# Refining a nanobody against an ABM domain-containing protein

Target, an ABM domain-containing protein from Pseudomonadota: MYAVTVVFQIKVEAVEDFLPLMIANAEASLKDEPGCRQFDVCTDPDRPGDVFLYELYDDAAAFQAHLQTPHFKLFDAKVAGMIAQKTVRTYAKVAS

Starting nanobody: EVQLVESGGGLVQPGGSLRLSCAASGRTDNIHLMAWYRQAPGKGRELVAGIIVKDFLVYADSVKGRFTISRDNAKNTLYLQMNSLRPEDTAVYYCVAELVEPVDENGSETVQIYYWGQGTLVTVSS

The site combined a helical stretch of the target, from P70 to G81, with a strand running from Q85 to T90. The nanobody met the helical part mainly through CDR1, CDR2 and its framework, while CDR3 lay along the strand. All structures and outcomes described here were model predictions, not experimental results.

Residues are numbered sequentially along each chain, without an antibody numbering scheme. Every change was made in the nanobody, and each variant was built on and compared with the template, meaning the best design at that point.

## The helical face and the neighbouring strand

The first variant was L33→R + I52→T + V58→P + Y114→E. Binder residues L33, I52 and V58 had rested against target A77, K73 and L74, respectively, and binder Y114 against target A80 and I83. Following these changes, predicted binding was greatly reduced. No reliable bound structure emerged, so the new contacts were unknown. Charges facing small nonpolar residues and a proline in CDR2 were all plausible liabilities, but none could be singled out.

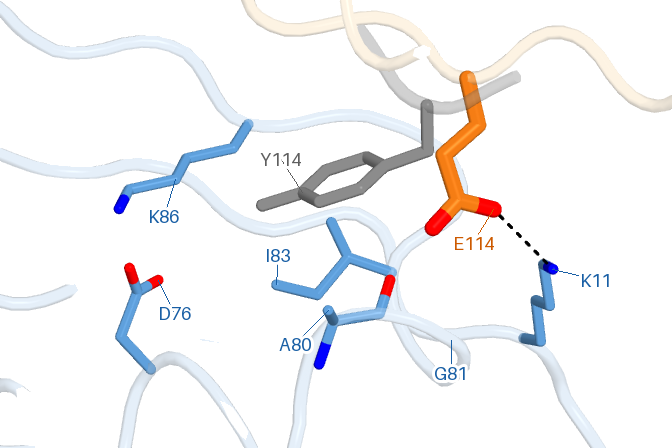
Y114→E is shown with target K11, D76, A80, G81, I83 and K86, with the old side chain gray, the new one orange and target residues blue. Throughout, dashed lines are the polar contacts of just the one model drawn; a bond that most other predictions lack is treated as absent in the text.

F56→Y added a hydroxyl to a CDR2 ring that lay against target P70 and K73. With this change, the modelled complex stayed about as stable as before. Tyrosine kept the contact with K73 but not P70, and elsewhere binder Q112 lost its side-chain hydrogen bond to target K86. The hydroxyl apparently found no useful partner, and the template kept F56.

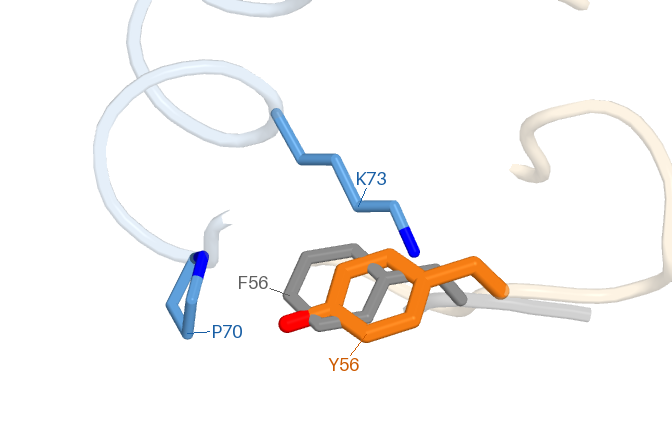
F56→Y is shown beside target P70 and K73.

E109→W replaced a CDR3 glutamate that leaned on target T87 and R89 and formed a salt bridge with the latter. This change within the binding region had a neutral influence on predicted binding and was not kept. Tryptophan touched both residues without the salt bridge, and binder Q112 again lost its side-chain hydrogen bond. Either the charge pair contributed little or the broad ring made up for it.

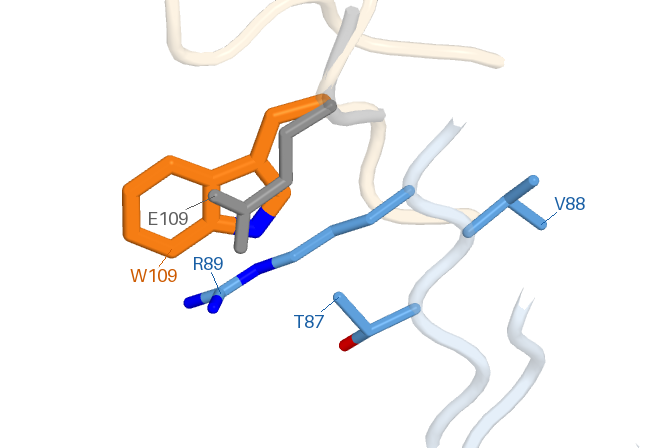
E109→W is shown with target T87, V88 and R89.

L33→F + F56→N + V58→Y + S108→I spanned both parts of the site. The first three positions had covered target A77, P70, K73 and L74, while binder S108 hydrogen-bonded through its backbone to target T90. For this variant, predicted affinity declined sharply, and the nanobody could not be placed with confidence. Crowding at 33 and 58 or the loss of the ring at 56 may have spoiled the fit against the helix.

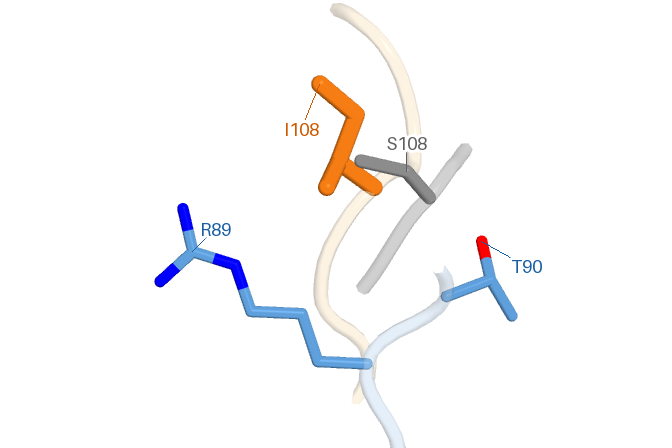
S108→I is shown near target R89 and T90.

## CDR3 along the target strand

In L99→Q + Q112→F, the leucine had no lasting target contact. The glutamine lay against target K86 and hydrogen-bonded to it through both backbone and side chain. Following these changes, predicted binding was enhanced, and the variant became the template. Binder F112 kept the backbone bond and touched target V88 as well as K86, although the side-chain bond was gone and binder S108 lost one bond to target T90. A ring covering valine and the hydrocarbon stem of lysine offered a likely explanation, but an indirect contribution from Q99 could not be excluded.

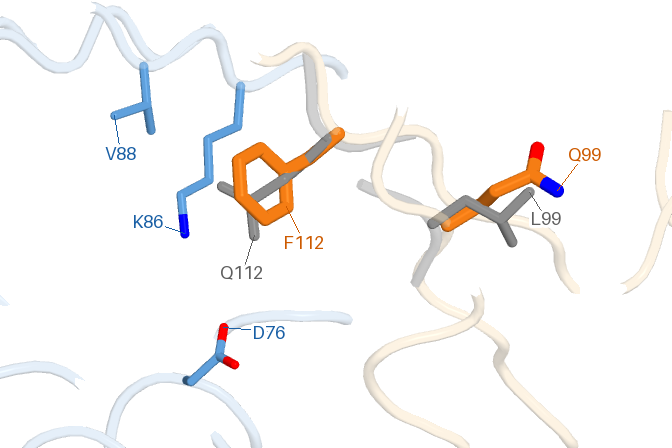
Q112→F and L99→Q are shown with target D76, K86 and V88.

Next came T28→I + H32→N + E98→K + T110→V. Binder T28 had no steady partner, H32 hydrogen-bonded to target D76, E98 sat near that same negative charge, and T110 paired its backbone with target V88. Owing to these changes, the modelled complex weakened. Binder I28 and N32 made no steady contacts, and V110 kept the backbone bond. Binder K98 formed a salt bridge with target D76 but also approached the positive target K86. That repulsion or the lost histidine bond may have outweighed the gains, which included new contacts from binder L33, Y37 and V111.

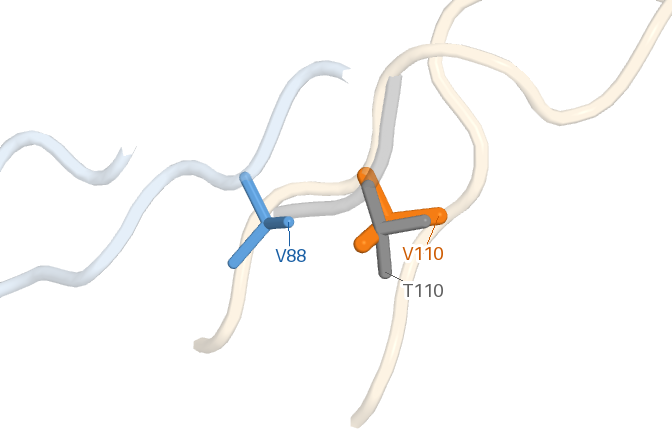
T110→V is shown opposite target V88.

T110→A alone shortened the residue whose backbone bonded to target V88. The change had a neutral influence on predicted binding, and the template stayed as it was. Alanine made the same bond, suggesting that the main chain did the work here.

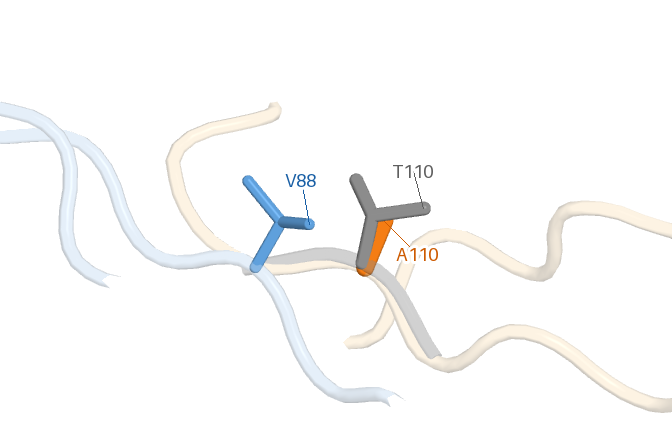
T110→A is shown opposite target V88.

## The CDR2 patch and the CDR3 side chains

F56→Y was then made on the template carrying Q99 and F112, where binder F56 still touched target P70 and K73. For this variant, predicted affinity held steady. Tyrosine again contacted only K73, so it seemed an adequate substitute with no advantage.

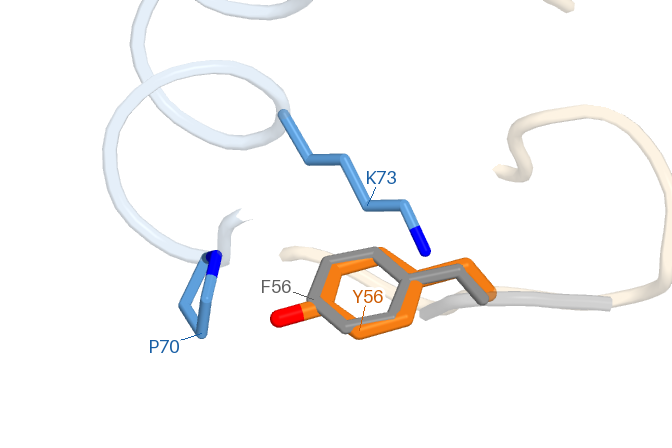
F56→Y is shown with target P70 and K73.

V58→A trimmed a side chain that, in this template, nestled against target L74 and A77. Following the change, predicted binding was essentially unaltered. Alanine only grazed the two residues, which implied that this contact contributed little. The template kept valine.

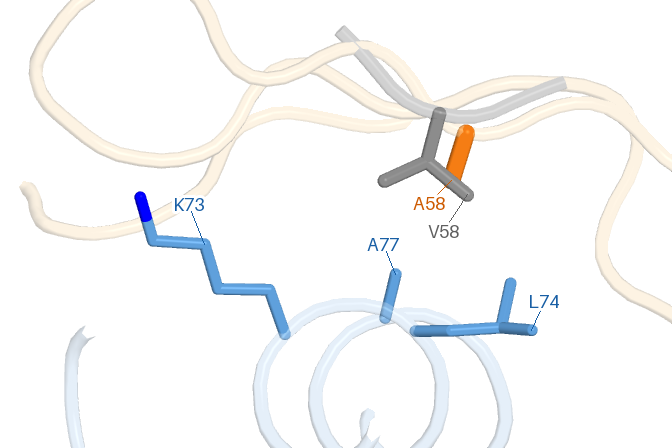
V58→A is shown with target K73, L74 and A77.

F56→Q + V58→F + E109→S + F112→E altered two residues facing target P70, K73, L74 and A77, and two lying along target K86 to R89. Owing to these changes, the modelled complex weakened severely, with no dependable arrangement left to inspect. Exchanging two aromatic rings for polar groups probably removed useful nonpolar surface, and the larger residue at 58 may have fitted poorly.

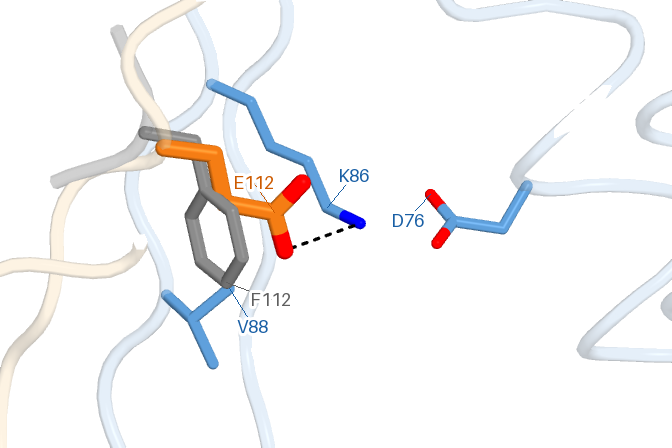
F112→E is shown with target D76, K86 and V88.

S108→R + E109→Y replaced the serine paired with the backbone of target T90 and the glutamate that touched target T87 and bridged to R89. Together, these changes neither favored nor disfavored predicted binding, and they were not carried forward. Arginine preserved the backbone bond, and tyrosine lay across T87 and R89. As with tryptophan, the salt bridge appeared dispensable when a ring covered the same surface.

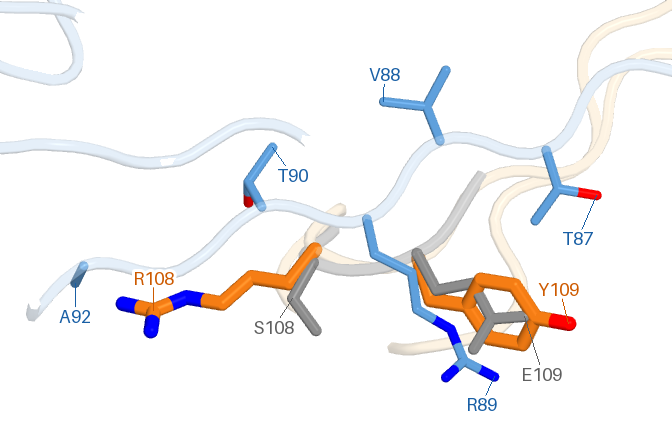
S108→R + E109→Y is shown with target T87, V88, R89, T90 and A92.

## Around target K73 and D76

I52→V removed one carbon from a CDR2 residue resting on target K73. For this variant, predicted affinity improved, and V52 entered the template. Valine touched the same lysine, so the contacts did not explain the gain. The smaller branched side chain may simply have sat more comfortably against the helix.

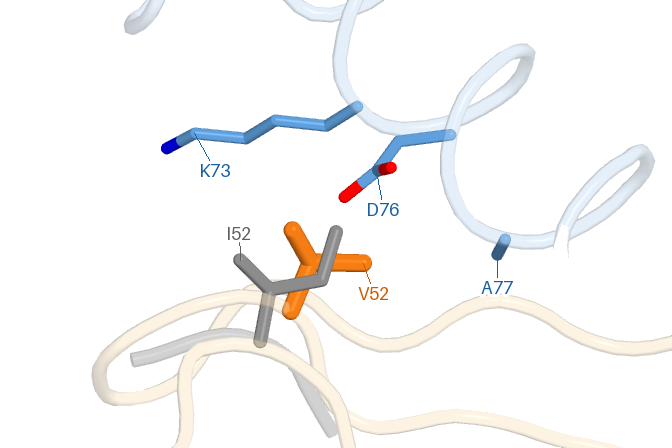
I52→V is shown with target K73, D76 and A77.

V58→A was repeated alongside V52, again shortening the contact with target L74 and A77. Following the change, predicted binding was about the same, and V58 stayed. Alanine scarcely reached either residue, while binder L33 gained contacts with target D76 and A80, and binder F56 with target L74. These neighbours may have compensated.

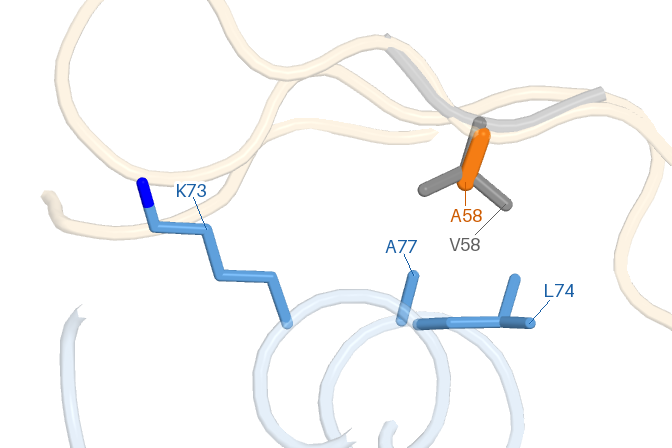
V58→A is shown beside target K73, L74 and A77.

E98→Y removed the binder's negative charge near target D76. Owing to this change, the modelled complex weakened, even though tyrosine both touched D76 and hydrogen-bonded to it. The contacts gave no clear reason. Glutamate may have supported the loop's shape or been attracted to target K86, either of which would also fit the decline of the variant containing K98.

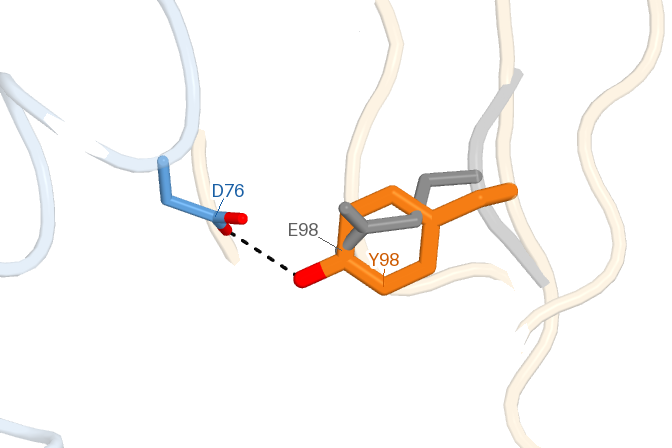
E98→Y is shown next to target D76.

## The strand pairing and its flanks

In V52→I + E109→D, the valine had touched target K73, and the glutamate had lain over target T87 and R89, forming its salt bridge. These changes within the binding region strongly disfavored predicted binding. Isoleucine contacted target K73 and A77, while aspartate kept the salt bridge but lost the close fit against both strand residues. Reversing the earlier gain at 52 probably explained part of the drop. The rest may have reflected a need for reach at 109, which glutamate, tryptophan and tyrosine all supplied.

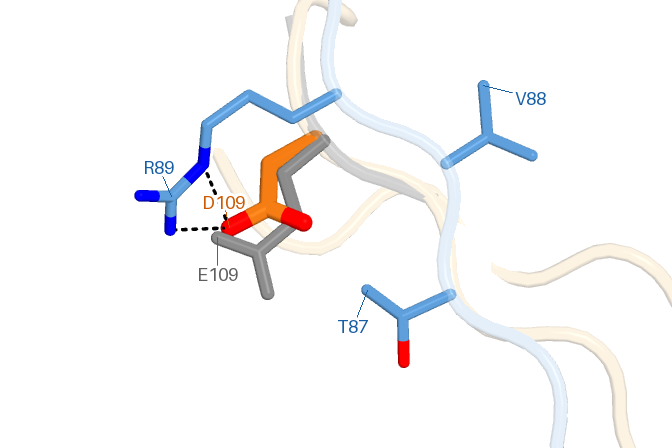
E109→D is shown with target T87, V88 and R89.

H32→T + V100→E + N106→S + T110→A involved three residues without steady target contacts in this template, plus the threonine paired with target V88. For this variant, predicted affinity improved, and all four changes were carried forward. The first three positions still had no steady partners, and alanine kept the backbone bond, leaving the gain unexplained by contacts. Since T110→A alone had been neutral earlier, the other changes or their combination may have acted through loop shape or overall charge.

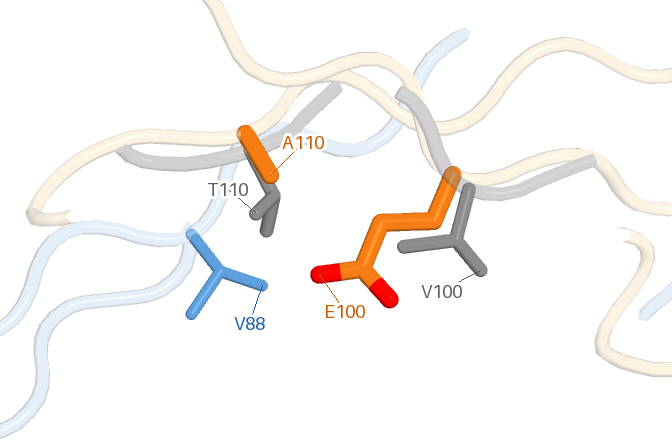
T110→A and V100→E are shown with target V88.

F56→Y + A110→P changed the ring over target P70 and K73 and the alanine bonded to target V88. Following these changes, predicted binding was greatly reduced. Tyrosine held both contacts, but proline merely brushed target K86, T87 and V88, and the backbone bonds from binder positions 110 and 108 disappeared. A new contact from binder L33 to target D76 and a salt bridge from binder E98 to target K86 did not compensate. Proline was the likelier cause, because it lacks the amide hydrogen used in strand pairing and F56→Y had been tolerated before.

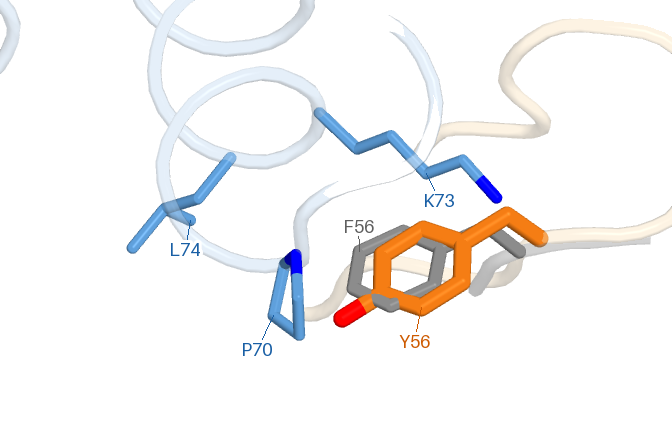
F56→Y is shown with target P70, K73 and L74.

In V52→I + F56→N + S108→T + Y114→F, the two CDR2 residues had shared target K73, with F56 also reaching target P70. Binder S108 had paired with target T90, and binder Y114 had covered target A80 and I83. Owing to these changes, the modelled complex weakened greatly. The new residues at 52, 108 and 114 kept those contacts, and binder E98 gained a salt bridge to target K86. Asparagine touched and hydrogen-bonded to K73 but lost P70. The missing ring and the return of isoleucine were plausible causes, though their shares could not be separated.

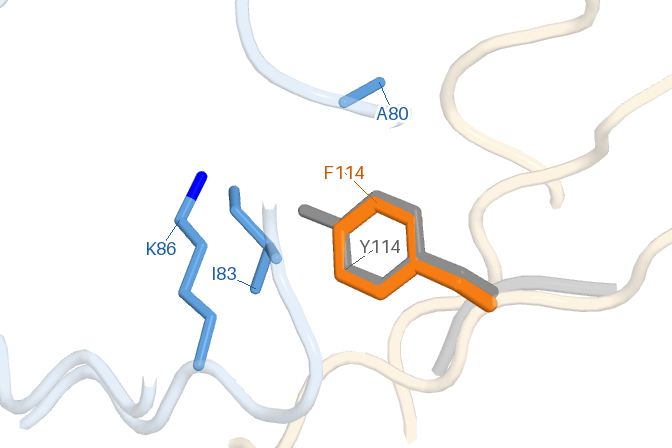
Y114→F is shown with target A80, I83 and K86.

## The whole interface

The best design carried H32→T + I52→V + L99→Q + V100→E + N106→S + T110→A + Q112→F. It was predicted to bind far better than the starting nanobody, with a confidently modelled interface.

Final sequence: EVQLVESGGGLVQPGGSLRLSCAASGRTDNITLMAWYRQAPGKGRELVAGIVVKDFLVYADSVKGRFTISRDNAKNTLYLQMNSLRPEDTAVYYCVAEQEEPVDESGSEAVFIYYWGQGTLVTVSS

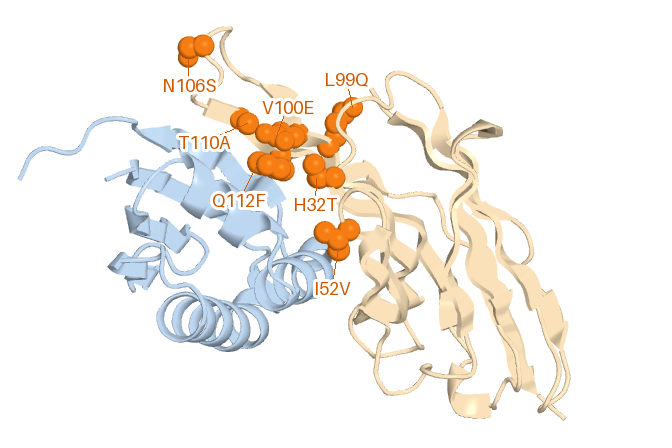
The final complex is shown with the target pale blue, the binder pale orange and the side chains that differ from the start as orange spheres.

Along the strand, the predictions favored a CDR3 whose backbone at 108, 110 and 112 paired with target T90, V88 and K86. Side chains at 108 and 110 had some freedom as long as that pairing survived. The better designs had phenylalanine at 112, covering target K86 and V88, and position 109 appeared to need enough length to lie over target T87 and R89 more than it needed a charge.

On the helical face, the predictions favored valine over isoleucine at 52 and accepted phenylalanine or tyrosine at 56 and valine or alanine at 58. Binder L33, L47, Y114 and W116 supplied nonpolar cover from target A77 to I83, and binder Y37 hydrogen-bonded to the backbone there, although none of these was changed alone.

The predictions argued against replacing binder E98 merely to give target D76 a partner. With less certainty, because the changes came in groups, they also disfavored proline in the paired strand, aspartate at 109, polar replacements for the rings at 56 and 112, bulky rings at 58, and charges at 33 and 114.